# Fitting a nanobody to a glucose-subfamily IIA component

The nanobody covers a surface where valine, methionine, leucine and phenylalanine side chains lie among histidines and charged residues, contributed by helices, strands and loops. This surface belongs to the target, a Bacillota IIA component from the glucose subfamily of the phosphotransferase system (PTS).

Target sequence: MIKIFKSLKNNQKNTNNVYAVVNGVSFNLEYVDDNVFSKKVMGEGVAIVPTSSEVCAPCAGVLTTLFPTGHAFGITRDDGVEILVHIGLDTVNLKGKGFTILKKKNQKVGAGEKIIKLDLNYLRNENIDYTIMIVFLDTKGKTLKLEKYGKVTAGKSIITVM

Starting nanobody: DVQLVESGGGLVQAGGSLRLSCAASGFTGRDLAMYWGRQAPGKGREWVSGINPKGDYIAYASSVKGRFTISRDNAKNTLYLQMNNLKPEDTALYYCARVTIVDDLGLITYWGQGTQVTVSS

Modelled complex:
Amino acid sequence: MIKIFKSLKNNQKNTNNVYAVVNGVSFNLEYVDDNVFSKKVMGEGVAIVPTSSEVCAPCAGVLTTLFPTGHAFGITRDDGVEILVHIGLDTVNLKGKGFTILKKKNQKVGAGEKIIKLDLNYLRNENIDYTIMIVFLDTKGKTLKLEKYGKVTAGKSIITVM
Amino acid sequence: DVQLVESGGGLVQAGGSLRLSCAASGFTGRDLAMYWGRQAPGKGREWVSGINPKGDYIAYASSVKGRFTISRDNAKNTLYLQMNNLKPEDTALYYCARVTIVDDLGLITYWGQGTQVTVSS
């Protein structure tokens, strides 16, 4: 009985995989309409135009960054890899409108756990570019392998292997 | 007060070299990236090169790759751009920028005033 629980617990270990944070269509970060992201000055990444409203953790880790407005969050993995998830362009200016925070700063989360809920109707009605950027702020020297772009499912589709 | 102060610009002959510096001061927010941009007369702003806080991720615009080298000295809070084999088309106002996490605000990009580089033929 105890060995069975230990085996099940070990099967919940992190993988090297980084997952899509939302259902949608992924594309090369270079096509984002904001030079800070498209020129990759903060690091490599992937962009997703969302078709669903729940933004989840791309990997297991600690929410070391979580803005009170809910427009961005950052996860630090146990190996020290840091990933920023930024929701939309210029969305800090919405001052939290259209975003609902579902977690607390410094909370430990697993891949696919829901972090932010979007009001997509509000964002569409306001003509907001709500493209989501996943940016690898610190790779800890690991090699990034970007997966094929296209249709992705939150918490299931692999966007990057490290 | 936060400040980004560029220096090291000037007049140089084609084929020459310059080293630009950008001193950062007064920042309390987390540094996510620093970069150089430039603006030539009558043109829009052009991104030149960027570097992350550790210096282990560096990117260049294709127009400067192989000729320019970005670096930083975190102990001095200073960003550098070594510009070699300068061409008249490199003539521009060069400015540095810093992308910063500011608590309760988000990601904020700060800009310096710029330093003029003029490359004569």
């Amino acid at each position: 009985m105890i060995k069975i629980f230990k085996s099940l617990k070990n099967n919940q270990k992190n993988t090297n995989n980084v997952y899509a944070v939302v259902n949608g269509v992924s594309f090369n970060l270079e096509y984002v309409d904001d030079n800070v992201f498209s020129k990759k000055v903060m690091g490599e990444g992937v962009a997703i135009v969302p078709t669903s409203s729940e933004v989840c953790a791309p990997c297991a880790g600690v929410l070391t960054t979580l803005f009170p407005t809910g427009h961005a969050f950052g996860i630090t993995r146990d190996d020290g890899v840091e990933i920023l998830v930024h929701i939309g362009l210029d969305t800090v200016n919405l001052k939290g409108k259209g975003f609902t925070i579902l977690k607390k700063k410094n909370q430990k989360v697993g891949a696919g756990e829901k972090i932010i809920k979007l009001d997509l109707n509000y964002l569409r009605n306001e003509n907001i570019d709500y493209t989501i950027m996943i940016v690898f702020l610190d790779t800890k020297g690991k090699t990034l392998k970007l997966e094929k772009y296209g249709k992705v499912t939150a918490g299931k589709s692999i966007i990057t292997v490290m | 007060d936060v400040q980004l102060v560029e220096s090291g610009g000037g007049l140089v002959q084609a084929g020459g070299s310059l080293r630009l510096s950008c001193a950062a001061s007064g920042f309390t927010g987390r540094d996510l990236a620093m970069y150089w941009g430039r603006q030539a007369p009558g043109k829009g702003r052009e991104w030149v090169s960027g570097i992350n806080p550790k210096g282990d991720y560096i990117a260049y615009a294709s127009s400067v790759k192989g000729r320019f080298t970005i670096s930083r000295d975190n102990a001095k809070n200073t960003l550098y751009l070594q510009m070699n084999n300068l061409k008249p088309e490199d003539t521009a106002l060069y400015y540095c920028a810093r992308v910063t996490i500011v608590d309760d605000l988000g990601l904020i990009t700060y800009w310096g005033q710029g330093t003029q580089v003029t490359v004569s033929s």

Numbering runs sequentially along each chain and follows no antibody scheme. All structures and outcomes are computed rather than measured, with each verdict resting on a structure prediction model's score for the interface.

## CDR3 and the target's loops

The binder's L105, in CDR3, only grazes target H71 and V92, so what does L105I do? The variant is superior by the score, and the mutation is carried forward. I105 keeps those light contacts and also brushes target F67 and T69. Elsewhere, binder Y35 shifts from target V41 to V36, binder W47 gains target N35, and binder A33 loses target M42. Branching nearer the backbone may subtly reseat the nanobody.

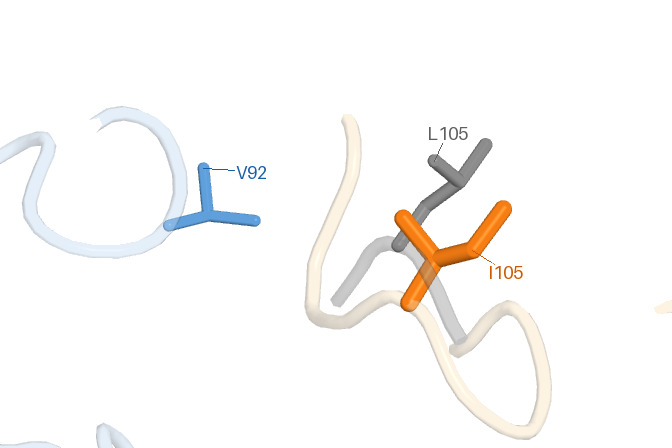
L105I beside target V92, with the old side chain gray, the new one orange and target residues blue. In every panel, a dashed line is a polar contact in that particular model; the text counts only contacts that most of the models share.

## Where CDR1 and CDR2 meet the target

In CDR2, binder G50 makes faint contact with target V41; how does G50R fare? By the score it is far inferior to the best design so far. R50 lies against target K40 and V41 and hydrogen bonds to the K40 backbone, but binder Y35 and W47 lose their newly gained contacts. The added bulk probably disturbs how the surfaces meet.

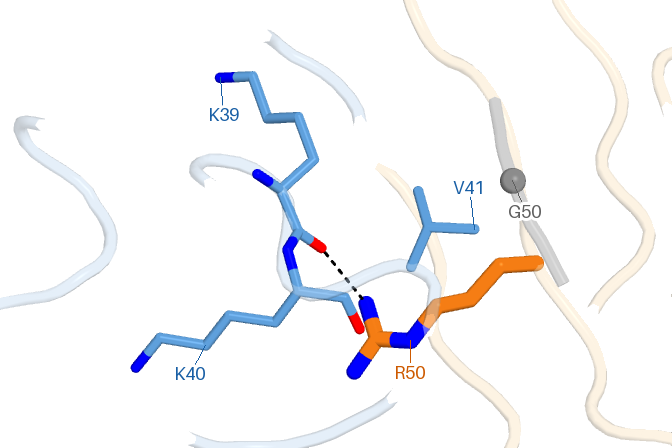
G50R with target K39, K40 and V41.

What follows from R30L, given that this CDR1 arginine forms a salt bridge with target E82? The result is inferior by the score. L30 finds no lasting partner on the target. Leucine is shorter and uncharged, so the missing charge pair is the likely cost.

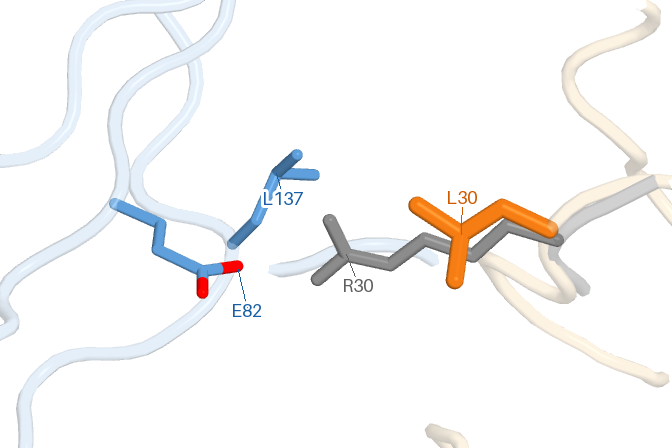
R30L with target E82 and L137.

Binder K54, in CDR2, makes another salt bridge, to target D138; what happens with K54Y? The score is essentially unchanged, and lysine stays. Y54 rests against D138, so the ring's contact may compensate for the charge, or this bridge may contribute little.

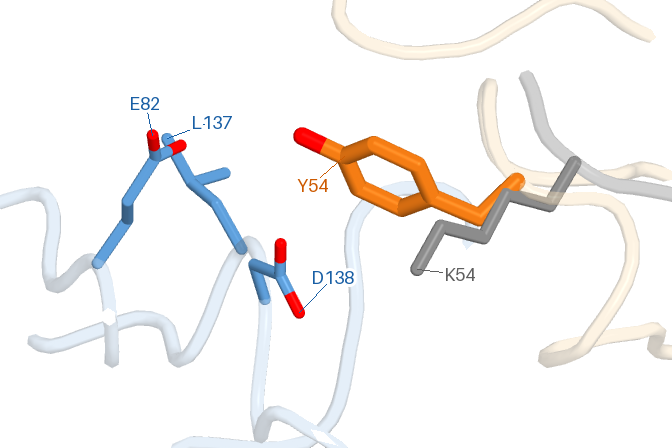
K54Y with target E82, L137 and D138.

How does Y57R compare, replacing a CDR2 tyrosine that leans on target K40 and V41? It proves superior by the score and joins L105I in the best design so far. R57 contacts target V41, G43 and E44, while binder N52 gains target V41 and binder Y35 loses target V36. A flexible, positive side chain plausibly suits a loop bearing the acidic E44, although no salt bridge is modelled.

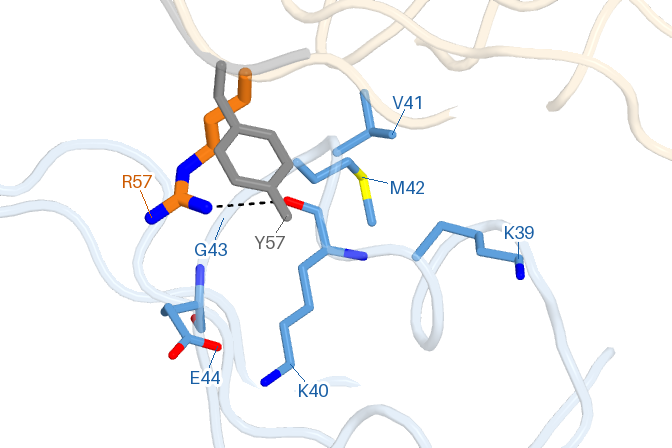
Y57R along the target stretch from K39 to E44.

## Polar and nonpolar contacts across the CDRs

The binder's D103, in CDR3, just reaches target K105; what does the longer acid of D103E change? The two designs are about level by the score, so D103 remains. E103 does form a salt bridge with that lysine, but the cost of ordering and desolvating two flexible side chains may cancel the benefit.

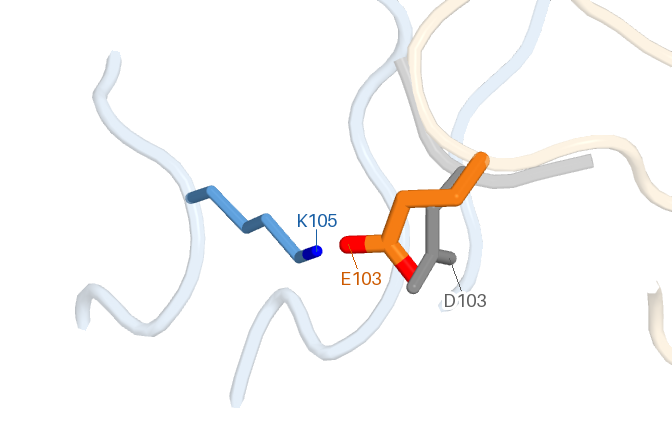
D103E with target K105.

Binder N52 now sits against target V41, so what comes of N52W in CDR2? This variant is far inferior by the score. W52 hydrogen bonds to the backbone of target V41 and M42 and contacts M42 and G43, while binder R57 loses V41. Despite its added bonds, the large ring may crowd CDR2 against this loop.

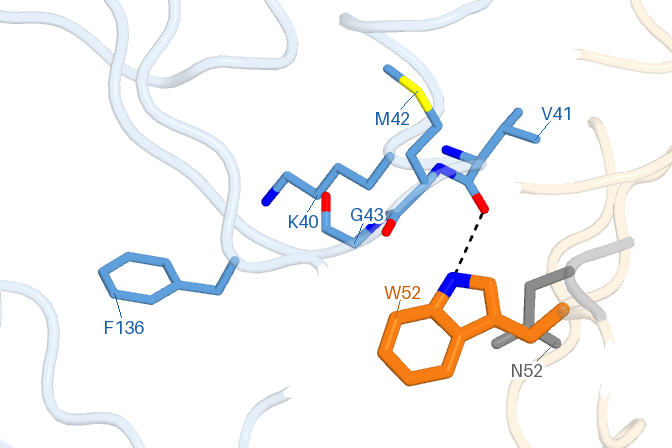
N52W with target K40, V41, M42, G43 and F136.

What about G106M, at a CDR3 glycine that skims target F67, H71 and V92? The score marks it as inferior by a wide margin. M106 makes the same faint contacts, which leave the drop unexplained. The loop may need a backbone shape that glycine adopts most easily.

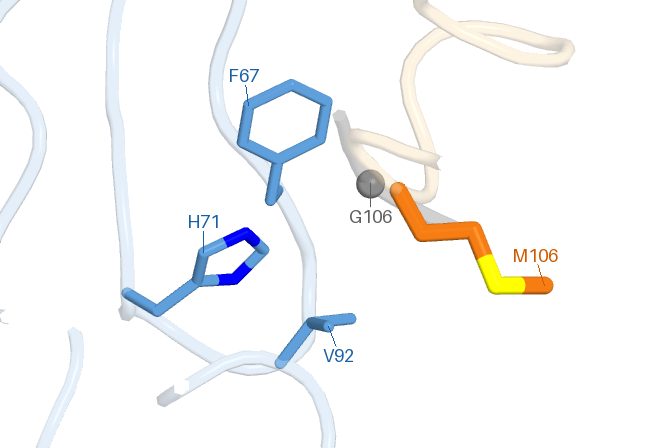
G106M with target F67, H71 and V92.

Back in CDR1, how does R30W do in place of the arginine paired with target E82? It comes out inferior by the score. W30 only brushes E82, suggesting that size is no substitute for positive charge here.

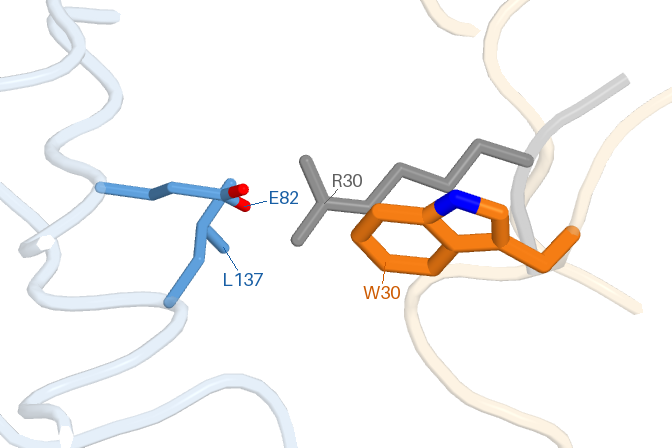
R30W with target E82 and L137.

Binder L32, also in CDR1, nestles against target M42 and L137; what is the effect of L32G? By the score, the glycine variant is inferior. It loses L137 and scarcely meets M42, though binder L107 gains target F37. Removing the side chain probably leaves a nonpolar patch poorly covered.

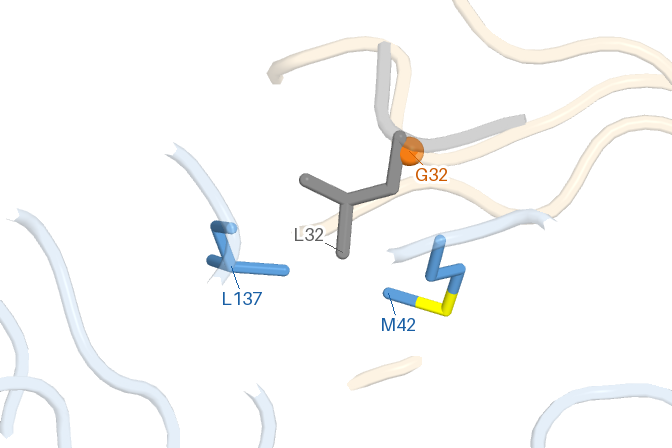
L32G with target M42 and L137.

## Around the target's F67

How does G106K fare, putting a charge where the binder's glycine lightly meets target F67, H71 and V92? It is far inferior by the score. K106 grazes only F67 and V92, and binder L107 loses target H86. Binder D104 gains a salt bridge to target K105, and binder I105 reaches target P68. Together these shifts suggest that CDR3 is pushed into a poorer fit.

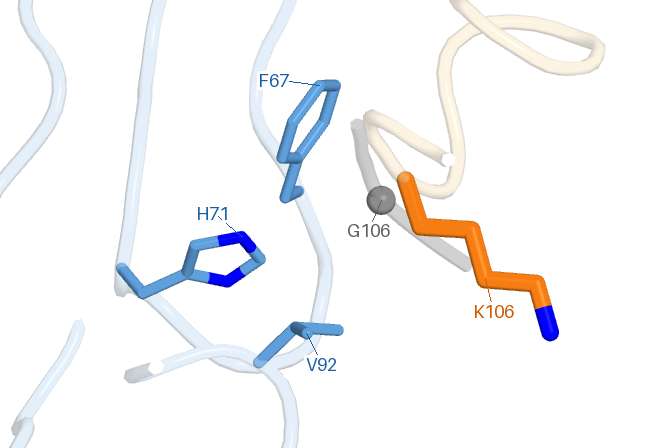
G106K with target F67, H71 and V92.

Binder I101, in CDR3, rests on target F67; what does I101M bring? The variant is far superior by the score and becomes the best design so far, retaining L105I and Y57R. M101 still lies on F67, but binder L107 gains target F37, M42 and L84, while binder R57 loses target V41. Unbranched methionine may let CDR3 settle so that the nearby leucine fits more snugly into the nonpolar surface.

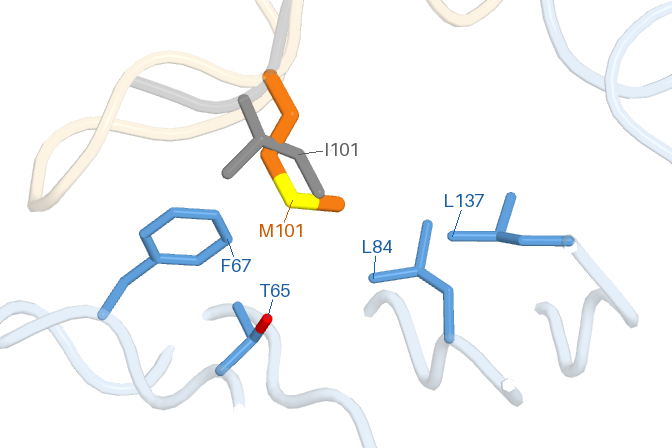
I101M with target T65, F67, L84 and L137.

What happens when D104M replaces the CDR3 aspartate lying against target P68? The score hardly moves, and D104 is kept. M104 holds the same contact, and binder D103 gains a salt bridge with target K105. The contact with proline apparently does not depend on charge.

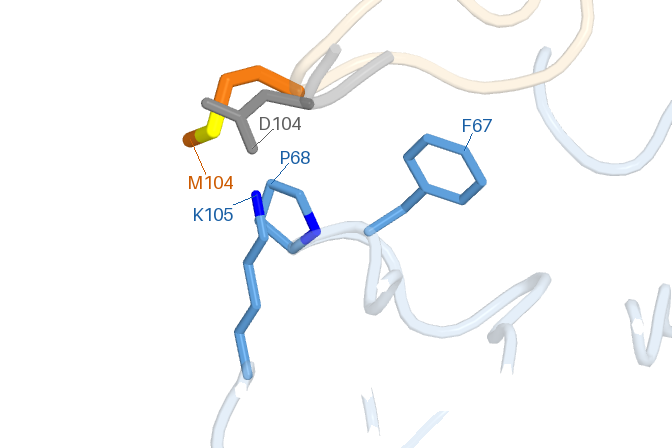
D104M with target F67, P68 and K105.

## The glycines of CDR2 and CDR3

With binder G50 still just within reach of target V41, how does the nonpolar G50F compare? It is markedly inferior by the score, far behind the best design so far. F50 presses on V41, and binder L107 loses target F37. Since arginine and phenylalanine both do badly, bulk is a likelier cause than charge.

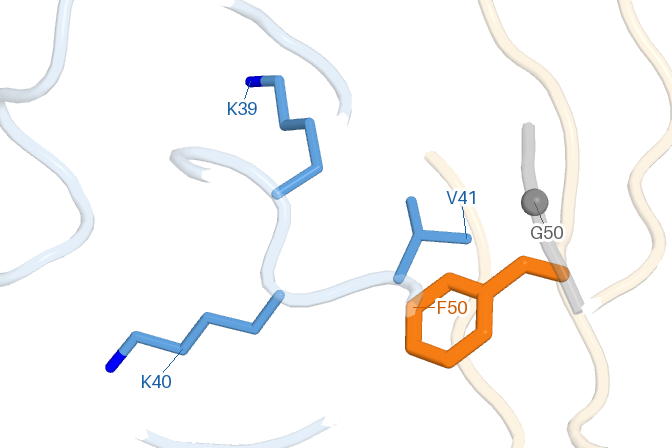
G50F with target K39, K40 and V41.

Binder G106 now grazes target F67 and H71; what does the aromatic G106W do there? The score ranks it as far inferior. W106 merely brushes F67. Although binder M101 and I105 gain contacts, binder N52, D104 and L107 lose target V41, P68 and F37, respectively. The ring seems to displace other residues without finding a seat itself.

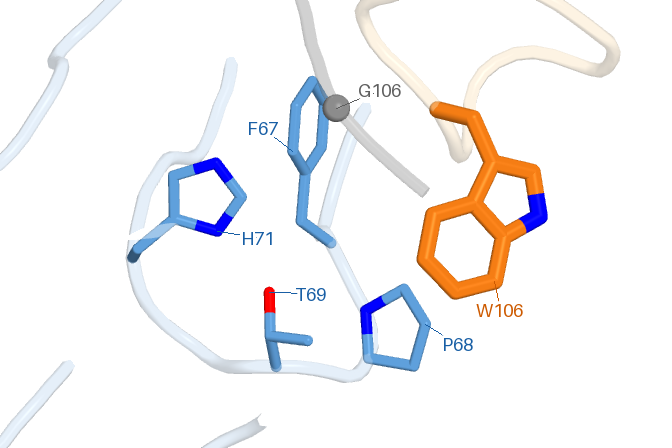
G106W with target F67, P68, T69 and H71.

And what of the smaller G106V, at that same glycine beside target F67 and H71? This too is far inferior by the score. V106 makes firm contact with target V92, but among other shifts, binder K54 loses its bridge to target D138 and binder R57 loses a hydrogen bond to the backbone of target K40. Four different side chains fare alike here, which points to a need for glycine's small size or backbone freedom.

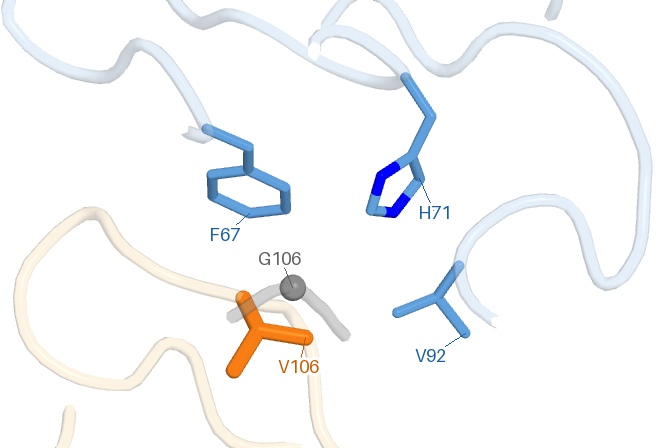
G106V with target F67, H71 and V92.

## Along the target's strand residues

With M101 in place and binder R30 still bridging to target E82, how does R30W fare? In this setting it is far inferior by the score. W30 now lies against target E82 and L137, but the charge pair is gone, and binder K54, R57 and L107 lose their links to target D138, K40 and L84, respectively. Accommodating the ring may add to the cost of losing the charge.

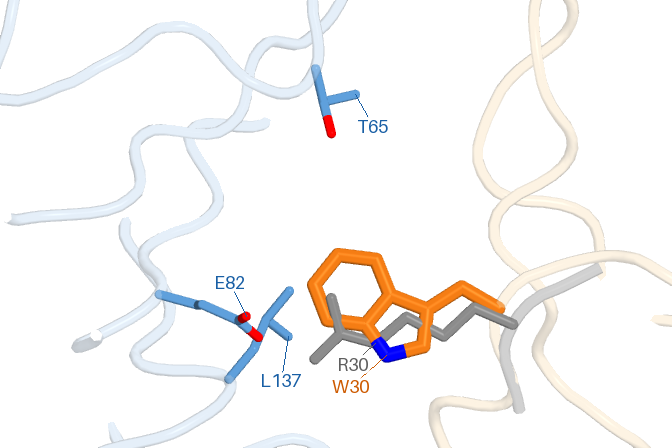
R30W with target T65, E82 and L137.

Binder L107, in CDR3, sits among target F37, M42, L84 and H86; what results from L107T? By the score, the variant is greatly inferior. T107 makes only glancing contact with target F67, H71, H86 and V92. Threonine is probably too short and polar to fill the leucine's place.

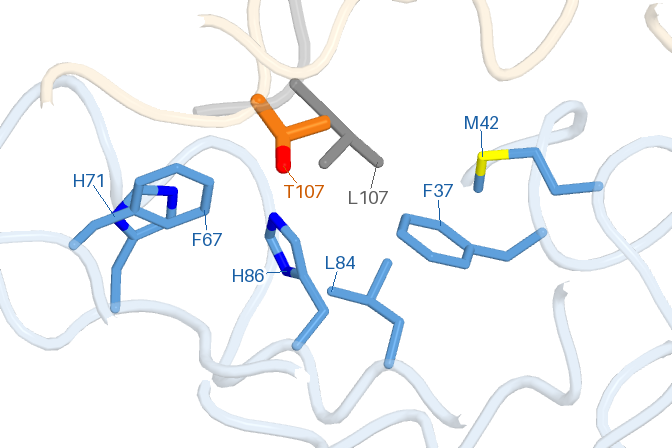
L107T with target F37, M42, F67, H71, L84 and H86.

## The whole interface

The best design overall carries L105I, Y57R and I101M. It is far superior to the start by the score, and its interface is predicted with confidence.

Its sequence: DVQLVESGGGLVQAGGSLRLSCAASGFTGRDLAMYWGRQAPGKGREWVSGINPKGDRIAYASSVKGRFTISRDNAKNTLYLQMNNLKPEDTALYYCARVTMVDDIGLITYWGQGTQVTVSS

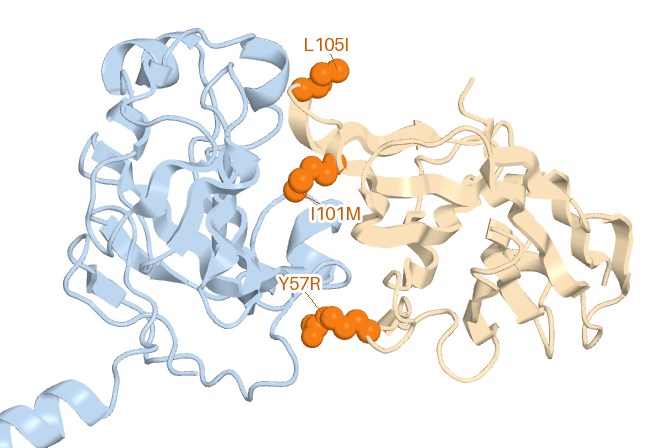
The whole final complex, with the target pale blue, the binder pale orange and the side chains changed by L105I, Y57R and I101M as orange spheres.

The predictions favor a nonpolar core: binder L107 among target F37, M42, L84 and H86, a flexible methionine at binder 101 on target F67, and binder L32 over target M42 and L137. Isoleucine is preferred to leucine at binder 105. Around this core they favor two binder arginines, R30 paired with target E82 and R57 reaching the backbone of target K40. Binder positions 54, 103 and 104 each tolerate the one substitution tried.

The predictions disfavor replacing the binder's glycines at 50 and 106, placing tryptophan at 52, removing the charge at 30, or shrinking the leucines at 32 and 107. On this target, an extra hydrogen bond or salt bridge appears to count for less than preserving the close fit of the loops.